# Reading a minibinder's interface with a Pseudomonas tail assembly chaperone

The starting design is an 87-residue helical minibinder set against a tail assembly chaperone from Pseudomonas, possibly just one domain of it.

Target: MASANKQQKRAKRAKTKAKQLRVSRTKPAAVAFDLPEYEDPYFLDALQDEFAERPRDFLSLFYEMQDAEEESGRIDMMVRMLGLILVMTNEQPELLNRENAENEATAAQNLVENTLIAYRRWADDIDQEAAERWLHSPEVQADFEIARASFKEVLKILWDLEDAPE

Starting design: MSELFREFLESDSYLDLFILFELFNPAIERIIEIIERNGISVDEVGERLERRLEASAASNPGAVRRLLRFIVFILRRALRRRRRRRR

Co-folded model of the target and the binder:
């Protein structure tokens, strides 16, 4: 049972890597995606709202998160997600000012939580309510706090960088 | 101003995701200024950041290292944009 599940995940990862390689070459991104057979309307709606209609990045985000989770576990998956969101918000700062949020702190929290929920739904083929229970479980919340603390540590390292060359 | 920012990062205060994202852009701009003032490469900055991580007491250095790789990517993109706008 466990080895069959592991082989299925490895086959899915191989398919994911092949799609990423096609996307990173000269071929059109739409040809590389096989998502129409994954018919979850919440998956597409959530990501389309959060990533300002950048389809190539939204598939790459989930594939990168899955690679990290399978190779290094949940904390590294969350770290890779935060890193990719940093890239996106650096290019499109308006992603943090969504109109349906009460304030900017809520918008940032919603962006990250909706991404995690959508990823879990995509990766595990579960419904919205199950993904929300997963996200809010104590174990997952503890791992997220470690990822958030790692982000704070990165900022400290960046600010401590010395001006003088050595 | 930068001392207040550094003190904020070193405090035990909870920093929500918005605050962490907002503190990020000034950090990037500071590093770009260091790069341009000292004429060093992004790759050299990446190596310096790795050395600081190795000297640090980070509880999850693997996670921090992965984030630093995204920082290097962001720095390269930002420097390309500045060179195009400079003329």
């Amino acid at each position: 049972m466990a080895s069959a599940n592991k082989q299925q995940k490895r086959a899915k990862r191989a398919k994911t890597k092949a799609k990423q390689l096609r996307v990173s070459r000269t071929k059109p991104a739409a040809v590389a995606f096989d998502l129409p057979e994954y018919e979850d309307p919440y998956f597409l709606d959530a990501l389309q709202d959060e990533f300002a209609e950048r389809p190539r990045d939204f598939l790459s985000l989930f594939y990168e998160m899955q690679d990290a989770e399978e190779e290094s576990g949940r904390i590294d998956m969350m770290v890779r997600m935060l890193g990719l969101i940093l890239v996106m918000t650096n290019e499109q700062p308006e992603l943090l000012n969504r109109e349906n949020a009460e304030n900017e702190a809520t918008a940032a929290q919603n962006l990250v939580e909706n991404t995690l929920i959508a990823y879990r739904r995509w990766a595990d083929d579960i419904d919205q309510e199950a993904a929300e229970r997963w996200l809010h479980s104590p174990e997952v919340q503890a791992d997220f706090e470690i990822a958030r603390a790692s982000f704070k540590e990165v900022l400290k390292i960046l600010w401590d960088l010395e001006d003088a060359p050595e | 101003m930068s001392e207040l920012f550094r003190e904020f990062l070193e405090s035990d205060s909870y920093l929500d995701l918005f605050i962490l994202f907002e503190l990020f852009n000034p950090a990037i701009e500071r590093i770009i200024e260091i790069i341009e003032r000292n004429g060093i490469s992004v790759d050299e900055v990446g190596e310096r950041l790795e050395r600081r991580l190795e000297a640090s007491a980070a509880s999850n250095p693997g996670a921090v290292r992965r984030l630093l790789r995204f920082i290097v990517f962001i720095l390269r993109r930002a420097l390309r944009r500045r060179r195009r706008r400079r003329r």

Binder helices 2 and 4 lie against the target's helices, covering nonpolar residues such as Leu86, Phe151, Val154 and Leu158. Helices 1 and 3 meet the target around Trp159 and Leu161, respectively. All structures and outcomes here are model predictions, not experimental results. Each mutant edits the binder and is compared with the running best, initially the starting design.

## 1. L49F/L68V

Problem: Does L49F/L68V help or hurt binding?

Solution: It is predicted to hurt badly. Binder Leu49, on helix 3, lies against target Ile157, Leu158 and Leu161, and Leu68, on helix 4, meets target Val154. Enlarging one and shortening the other may spoil the fit, but the mutant cannot be placed reliably, so its contacts are unknown.

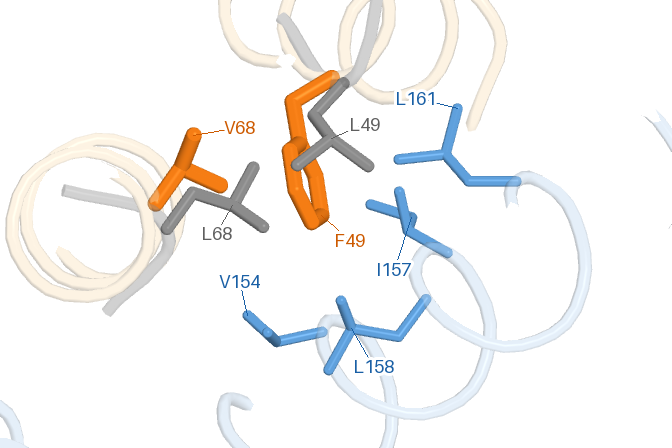
L49F/L68V near target Val154, Ile157, Leu158 and Leu161, with old side chains gray, new ones orange and target residues blue. The close-ups each come from a single predicted structure, whose polar contacts are dashed; the discussion ignores those that don't recur across predictions.

## 2. L15I/A27V/F73W

Problem: Before L15I/A27V/F73W is ordered, should we expect it to harm binding?

Solution: Yes, predicted binding suffers. In the binder's first loop, Ile15 lacks leucine's backbone hydrogen bond to target Arg148. Binder Val27 adds contact with target Leu155, while Trp73 loses phenylalanine's hold on target Val87. Either loss could contribute.

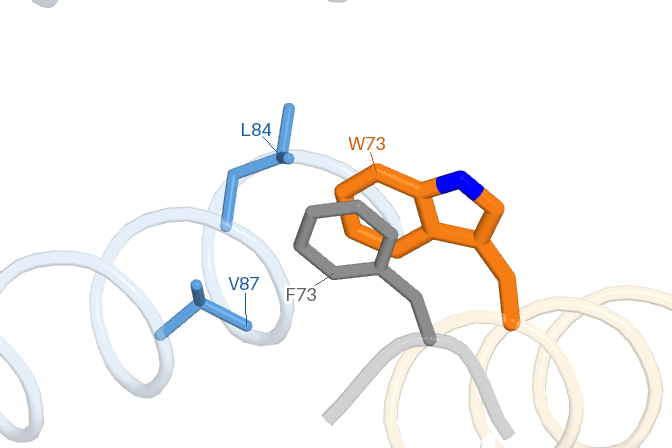
F73W with target Leu84 and Val87.

## 3. I34Q

Problem: Does I34Q make the binder less effective?

Solution: Yes, according to the model. On helix 2, the polar glutamine touches target Glu162, where isoleucine touched Asp163. Nearby, binder Arg30 loses hydrogen bonds to the backbone of target Leu158 and Trp159, suggesting that isoleucine helps seat this stretch.

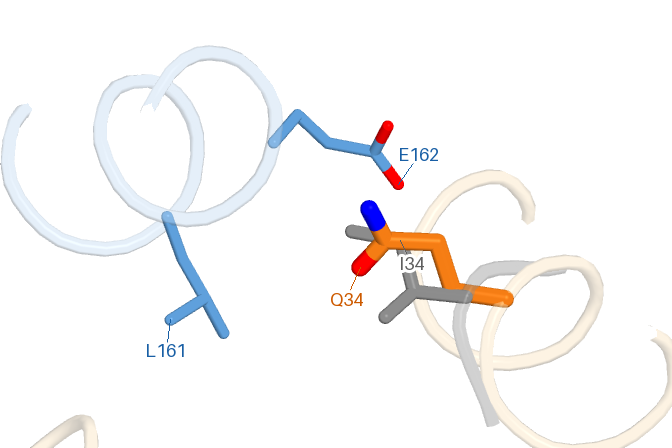
I34Q near target Leu161 and Glu162, with the old binder laid onto the new pose.

## 4. F70S

Problem: What is the verdict on F70S?

Solution: Favorable: stronger predicted binding. On helix 4, phenylalanine presses against target Arg80, Gly83 and Leu84. Serine keeps the Gly83 contact and hydrogen-bonds to target Glu53, which also gains a salt bridge from binder Arg69. A small polar residue may let the helix settle better. This mutant becomes the running best.

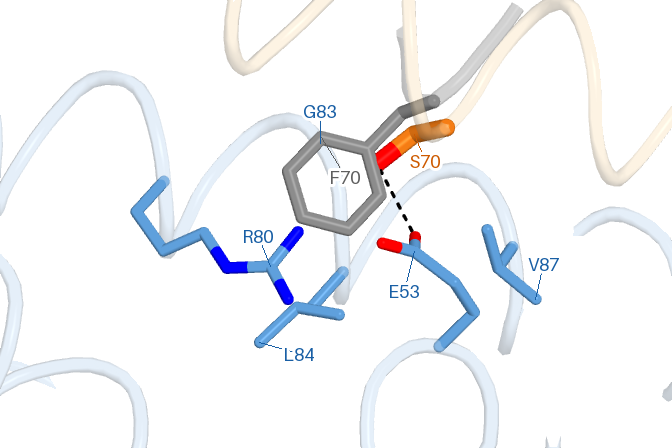
F70S with target Glu53, Arg80, Gly83, Leu84 and Val87.

## 5. L49E/R69Q

Problem: Can L49E/R69Q be regarded as beneficial?

Solution: No, it is predicted to be severely detrimental. L49E puts a charge where leucine met target Ile157 and Leu158, and R69Q removes the charge that paired with target Glu53. Both are plausible costs, though the model finds no trustworthy pose in which to check them.

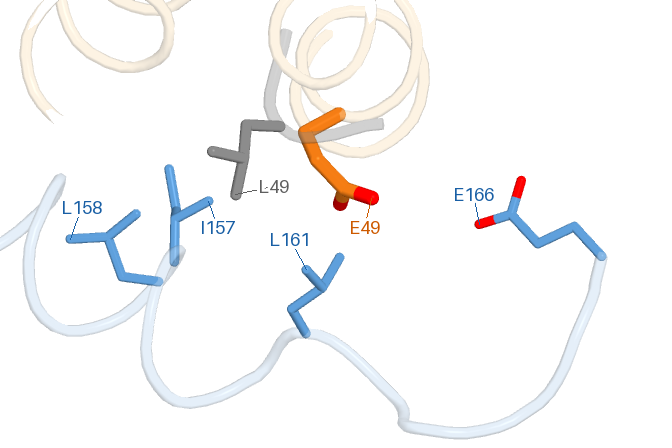
L49E near target Ile157, Leu158, Leu161 and Glu166, with the mutant laid onto the earlier design's pose.

## 6. L15I/F18Y

Problem: Which way does L15I/F18Y shift affinity?

Solution: Downward, in the prediction. Binder Tyr18 adds a hydrogen bond to target Glu104, already touched by phenylalanine, but Ile15 again lacks the backbone bond to target Arg148. Branching close to the backbone may disturb this loop, although L15I is never tested alone.

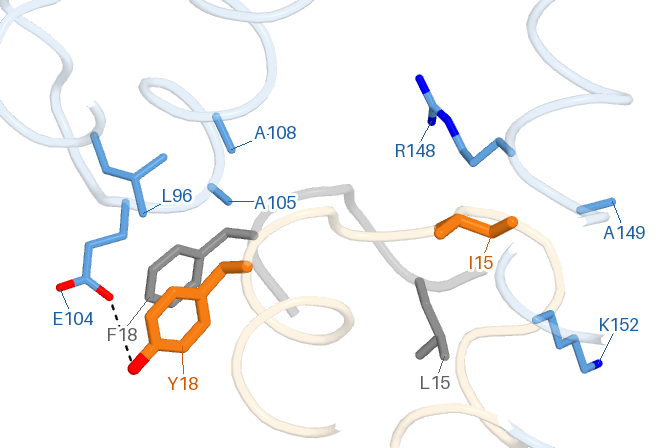
L15I/F18Y near target Glu104, Ala105, Arg148 and Lys152.

## 7. Y14W/L17M/R37V

Problem: Does Y14W/L17M/R37V help or hurt?

Solution: It hurts greatly in the model. Binder Trp14 gives up tyrosine's hydrogen bond to target Arg148 and takes over Leu17's place against target Gln109, Val112 and Phe144. Met17 shifts toward target Phe151, and Val37 loses arginine's salt bridge to target Asp163. The rearrangement, the lost bonds or both could be responsible.

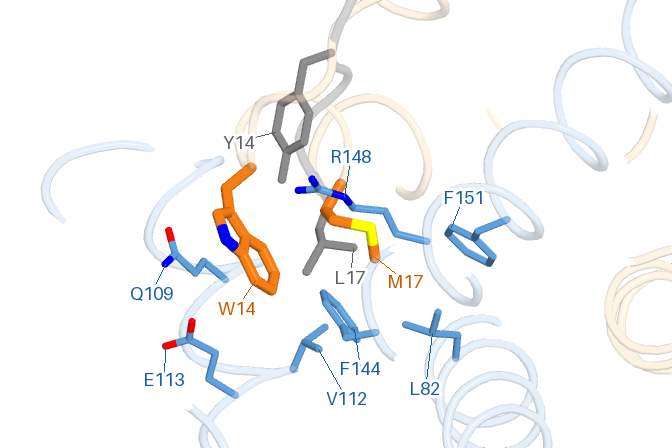
Y14W/L17M near target Gln109, Val112, Phe144, Arg148 and Phe151.

## 8. F18D/A78R

Problem: Would ordering F18D/A78R mean accepting weaker binding?

Solution: No, it is expected to help. Binder Asp18 trades phenylalanine's contact with target Glu104 for hydrogen bonds to the backbone of target Ala107, Ala108 and Gln109. Aspartate suits the start of a helix, where backbone NH groups lack partners. Binder Arg78 hydrogen-bonds to target Asn90, which alanine did not reach. The pair joins the running best.

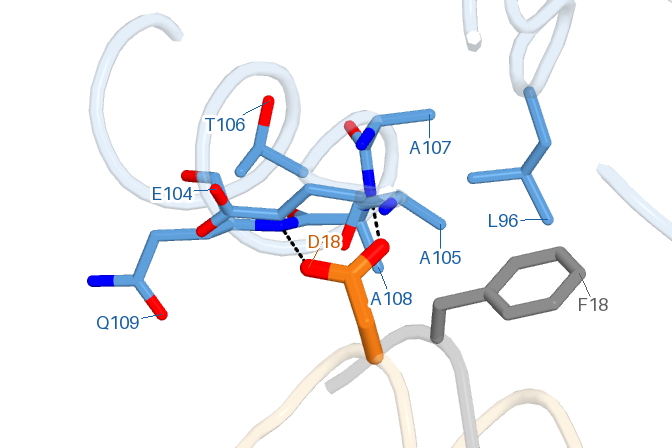
F18D near target Ala105, Thr106, Ala107, Ala108 and Gln109.

## 9. R52K

Problem: Does R52K render the binder less effective?

Solution: No, it is predicted to be about equally effective. On helix 3, lysine preserves arginine's positive charge and contacts with target Asp160 and Leu161. An added Ile157 contact and a hydrogen bond to the Asp160 backbone bring no clear benefit. Arginine stays.

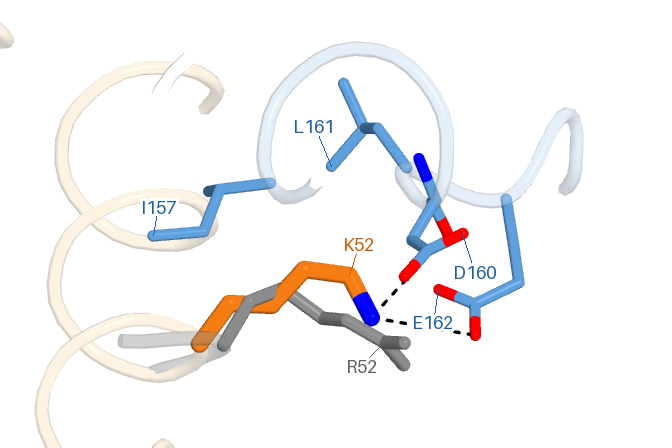
R52K with target Ile157, Asp160, Leu161 and Glu162.

## 10. R66N

Problem: What is the verdict on R66N?

Solution: Indifferent: no real predicted change. Binder Arg66 rests against the like-charged target Arg80, which asparagine only grazes. Reduced repulsion may offset the lost contact. The edit is not kept.

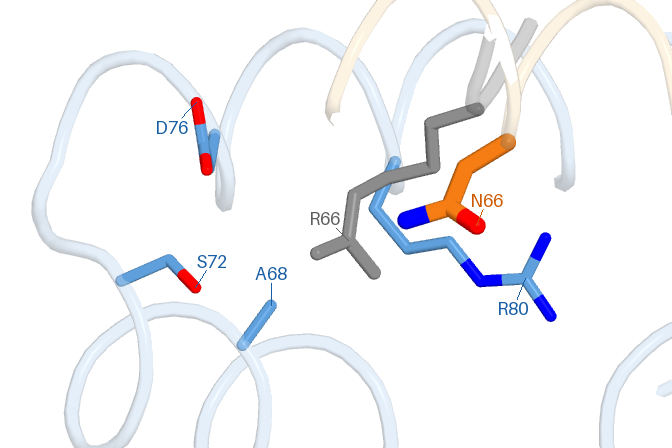
R66N near target Ser72, Asp76 and Arg80.

## 11. V45I/S70L

Problem: Is V45I/S70L beneficial?

Solution: No, predicted binding is far weaker. Binder Ile45 meets target Leu161 more fully than valine did, and Leu70 reaches beyond target Gly83 to Leu84 and Val87. More contact evidently need not help. Given the F70S result, bulk at position 70 is the likelier cause, though it is not isolated here.

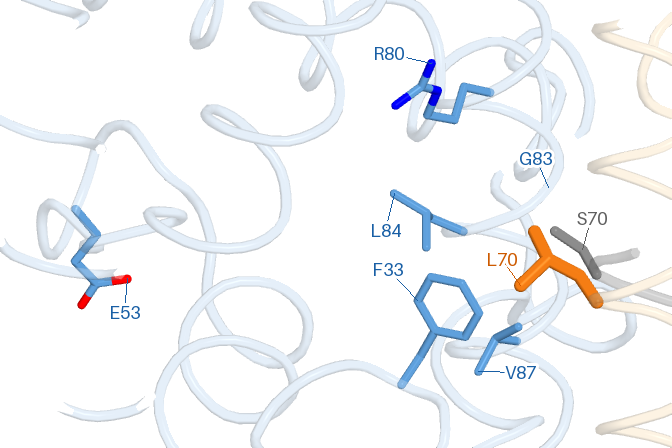
S70L near target Glu53, Arg80, Gly83, Leu84 and Val87.

## 12. R78F

Problem: Which way does R78F move affinity?

Solution: Downward; computed affinity drops. Phenylalanine still touches target Asn90 but cannot replace arginine's hydrogen bond. This lone edit suggests that the site prefers a polar partner.

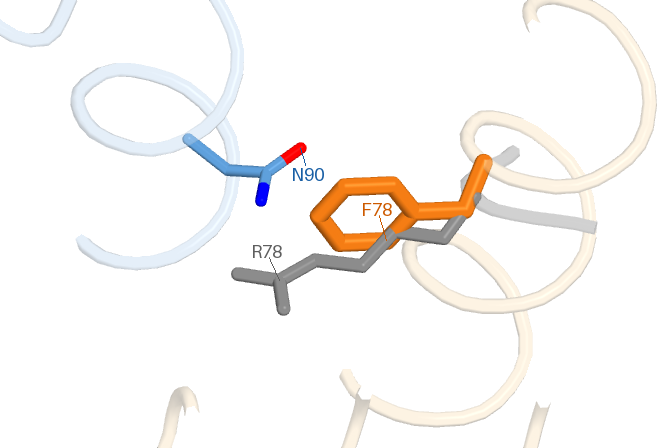
R78F with target Asn90.

## 13. F24M/A63Y/R66K

Problem: Does F24M/A63Y/R66K help or hurt?

Solution: It is predicted to help. Flexible binder Met24 keeps phenylalanine's contacts with target Leu86 and Leu155 and adds Phe151 and Val154. Binder Tyr63 extends alanine's reach from target Val79 to Ile75, Asp76 and Ile146. Binder Lys66 leaves target Arg80 for a salt bridge with Asp76. Fuller packing and better charge pairing may both contribute. The mutant becomes the running best.

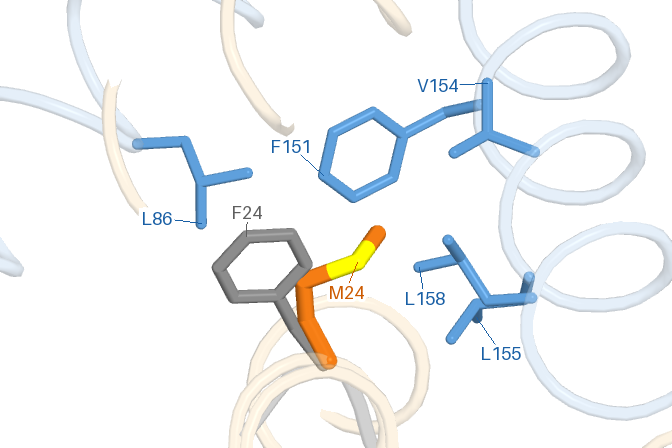
F24M with target Leu86, Phe151, Val154, Leu155 and Leu158.

## 14. L9A/L20T

Problem: Before L9A/L20T goes on order, is it likely to hurt?

Solution: No, it is essentially neutral in the model. Both smaller side chains lose contact with target Lys152, while binder Ala9 retains target Lys156 and Thr20 retains target Phe151. New contacts from binder Phe5, Phe8 and Leu17 may compensate. The leucines stay.

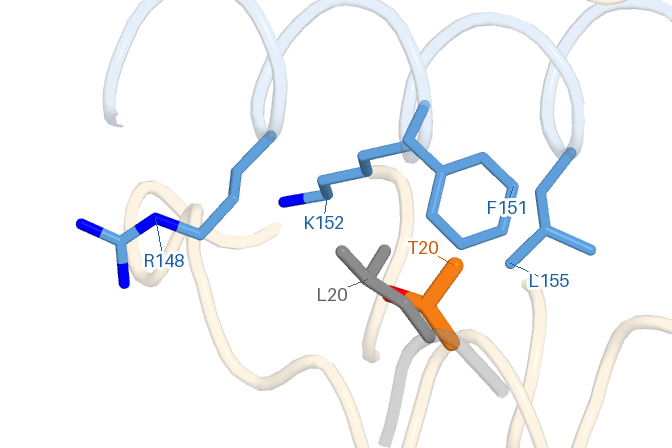
L20T with target Arg148, Phe151, Lys152 and Leu155.

## 15. F8Y

Problem: Does F8Y make the binder less effective?

Solution: No, predicted binding is about the same. On helix 1, phenylalanine's packing against target Lys152 gives way to a hydrogen bond from the binder's backbone. The added hydroxyl finds no evident target partner, and the edit is not kept.

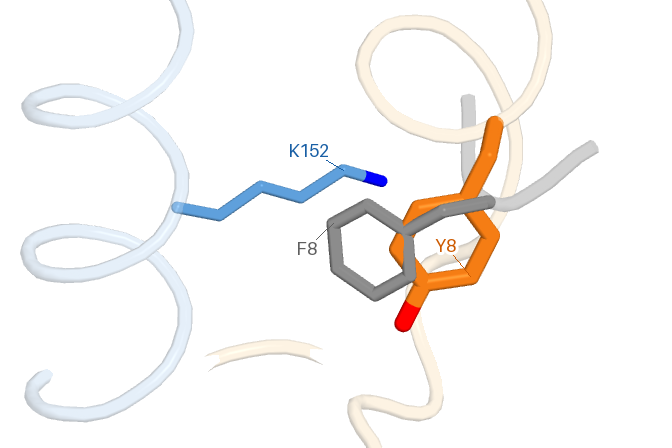
F8Y with target Lys152.

## What the target wants

The overall best is mutant 13, carrying F18D/F24M/A63Y/R66K/S70 in place of Phe70, together with A78R. Its interface is confidently modelled, and its predicted binding is far better than the starting design's.

Final design: MSELFREFLESDSYLDLDILFELMNPAIERIIEIIERNGISVDEVGERLERRLEASAASNPGYVRKLLRSIVFILRRRLRRRRRRRR

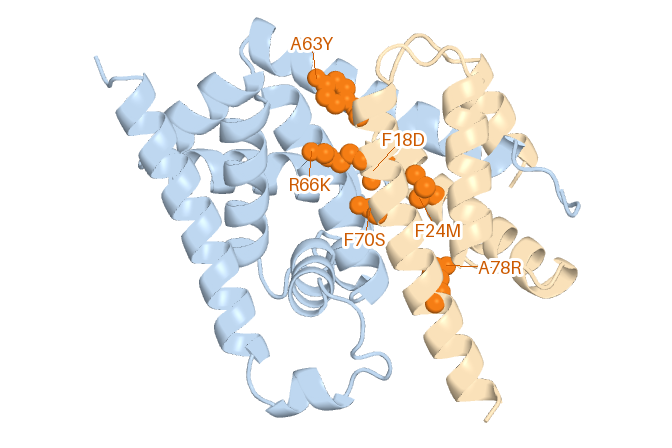
The final complex, with the target pale blue, the binder pale orange and side chains that differ from the start as orange spheres.

The predictions favor a nonpolar center. Binder Phe21, Met24, Leu67 and Ile71 cover target Leu86, Phe151 and Val154, flanked by binder Leu17 on target Val112 and Phe144, Leu49 on target Ile157 and Leu158, and Tyr63 on target Ile75 and Ile146.

Around that center, they favor a small residue at binder position 70, facing target Gly83, and well-placed polar groups: binder Asp18 at the target backbone from Ala107 to Gln109, Arg78 at target Asn90, and positive side chains at 66 and 69 near target Asp76 and Glu53. Binder positions 8, 9, 20, 52 and 66 tolerate the substitutions tried.

Single edits argue against phenylalanine at binder positions 70 and 78 and glutamine at 34. Combined edits suggest, less firmly, keeping Leu15 and Leu49 and leaving the arrangement of Tyr14 and Leu17 undisturbed.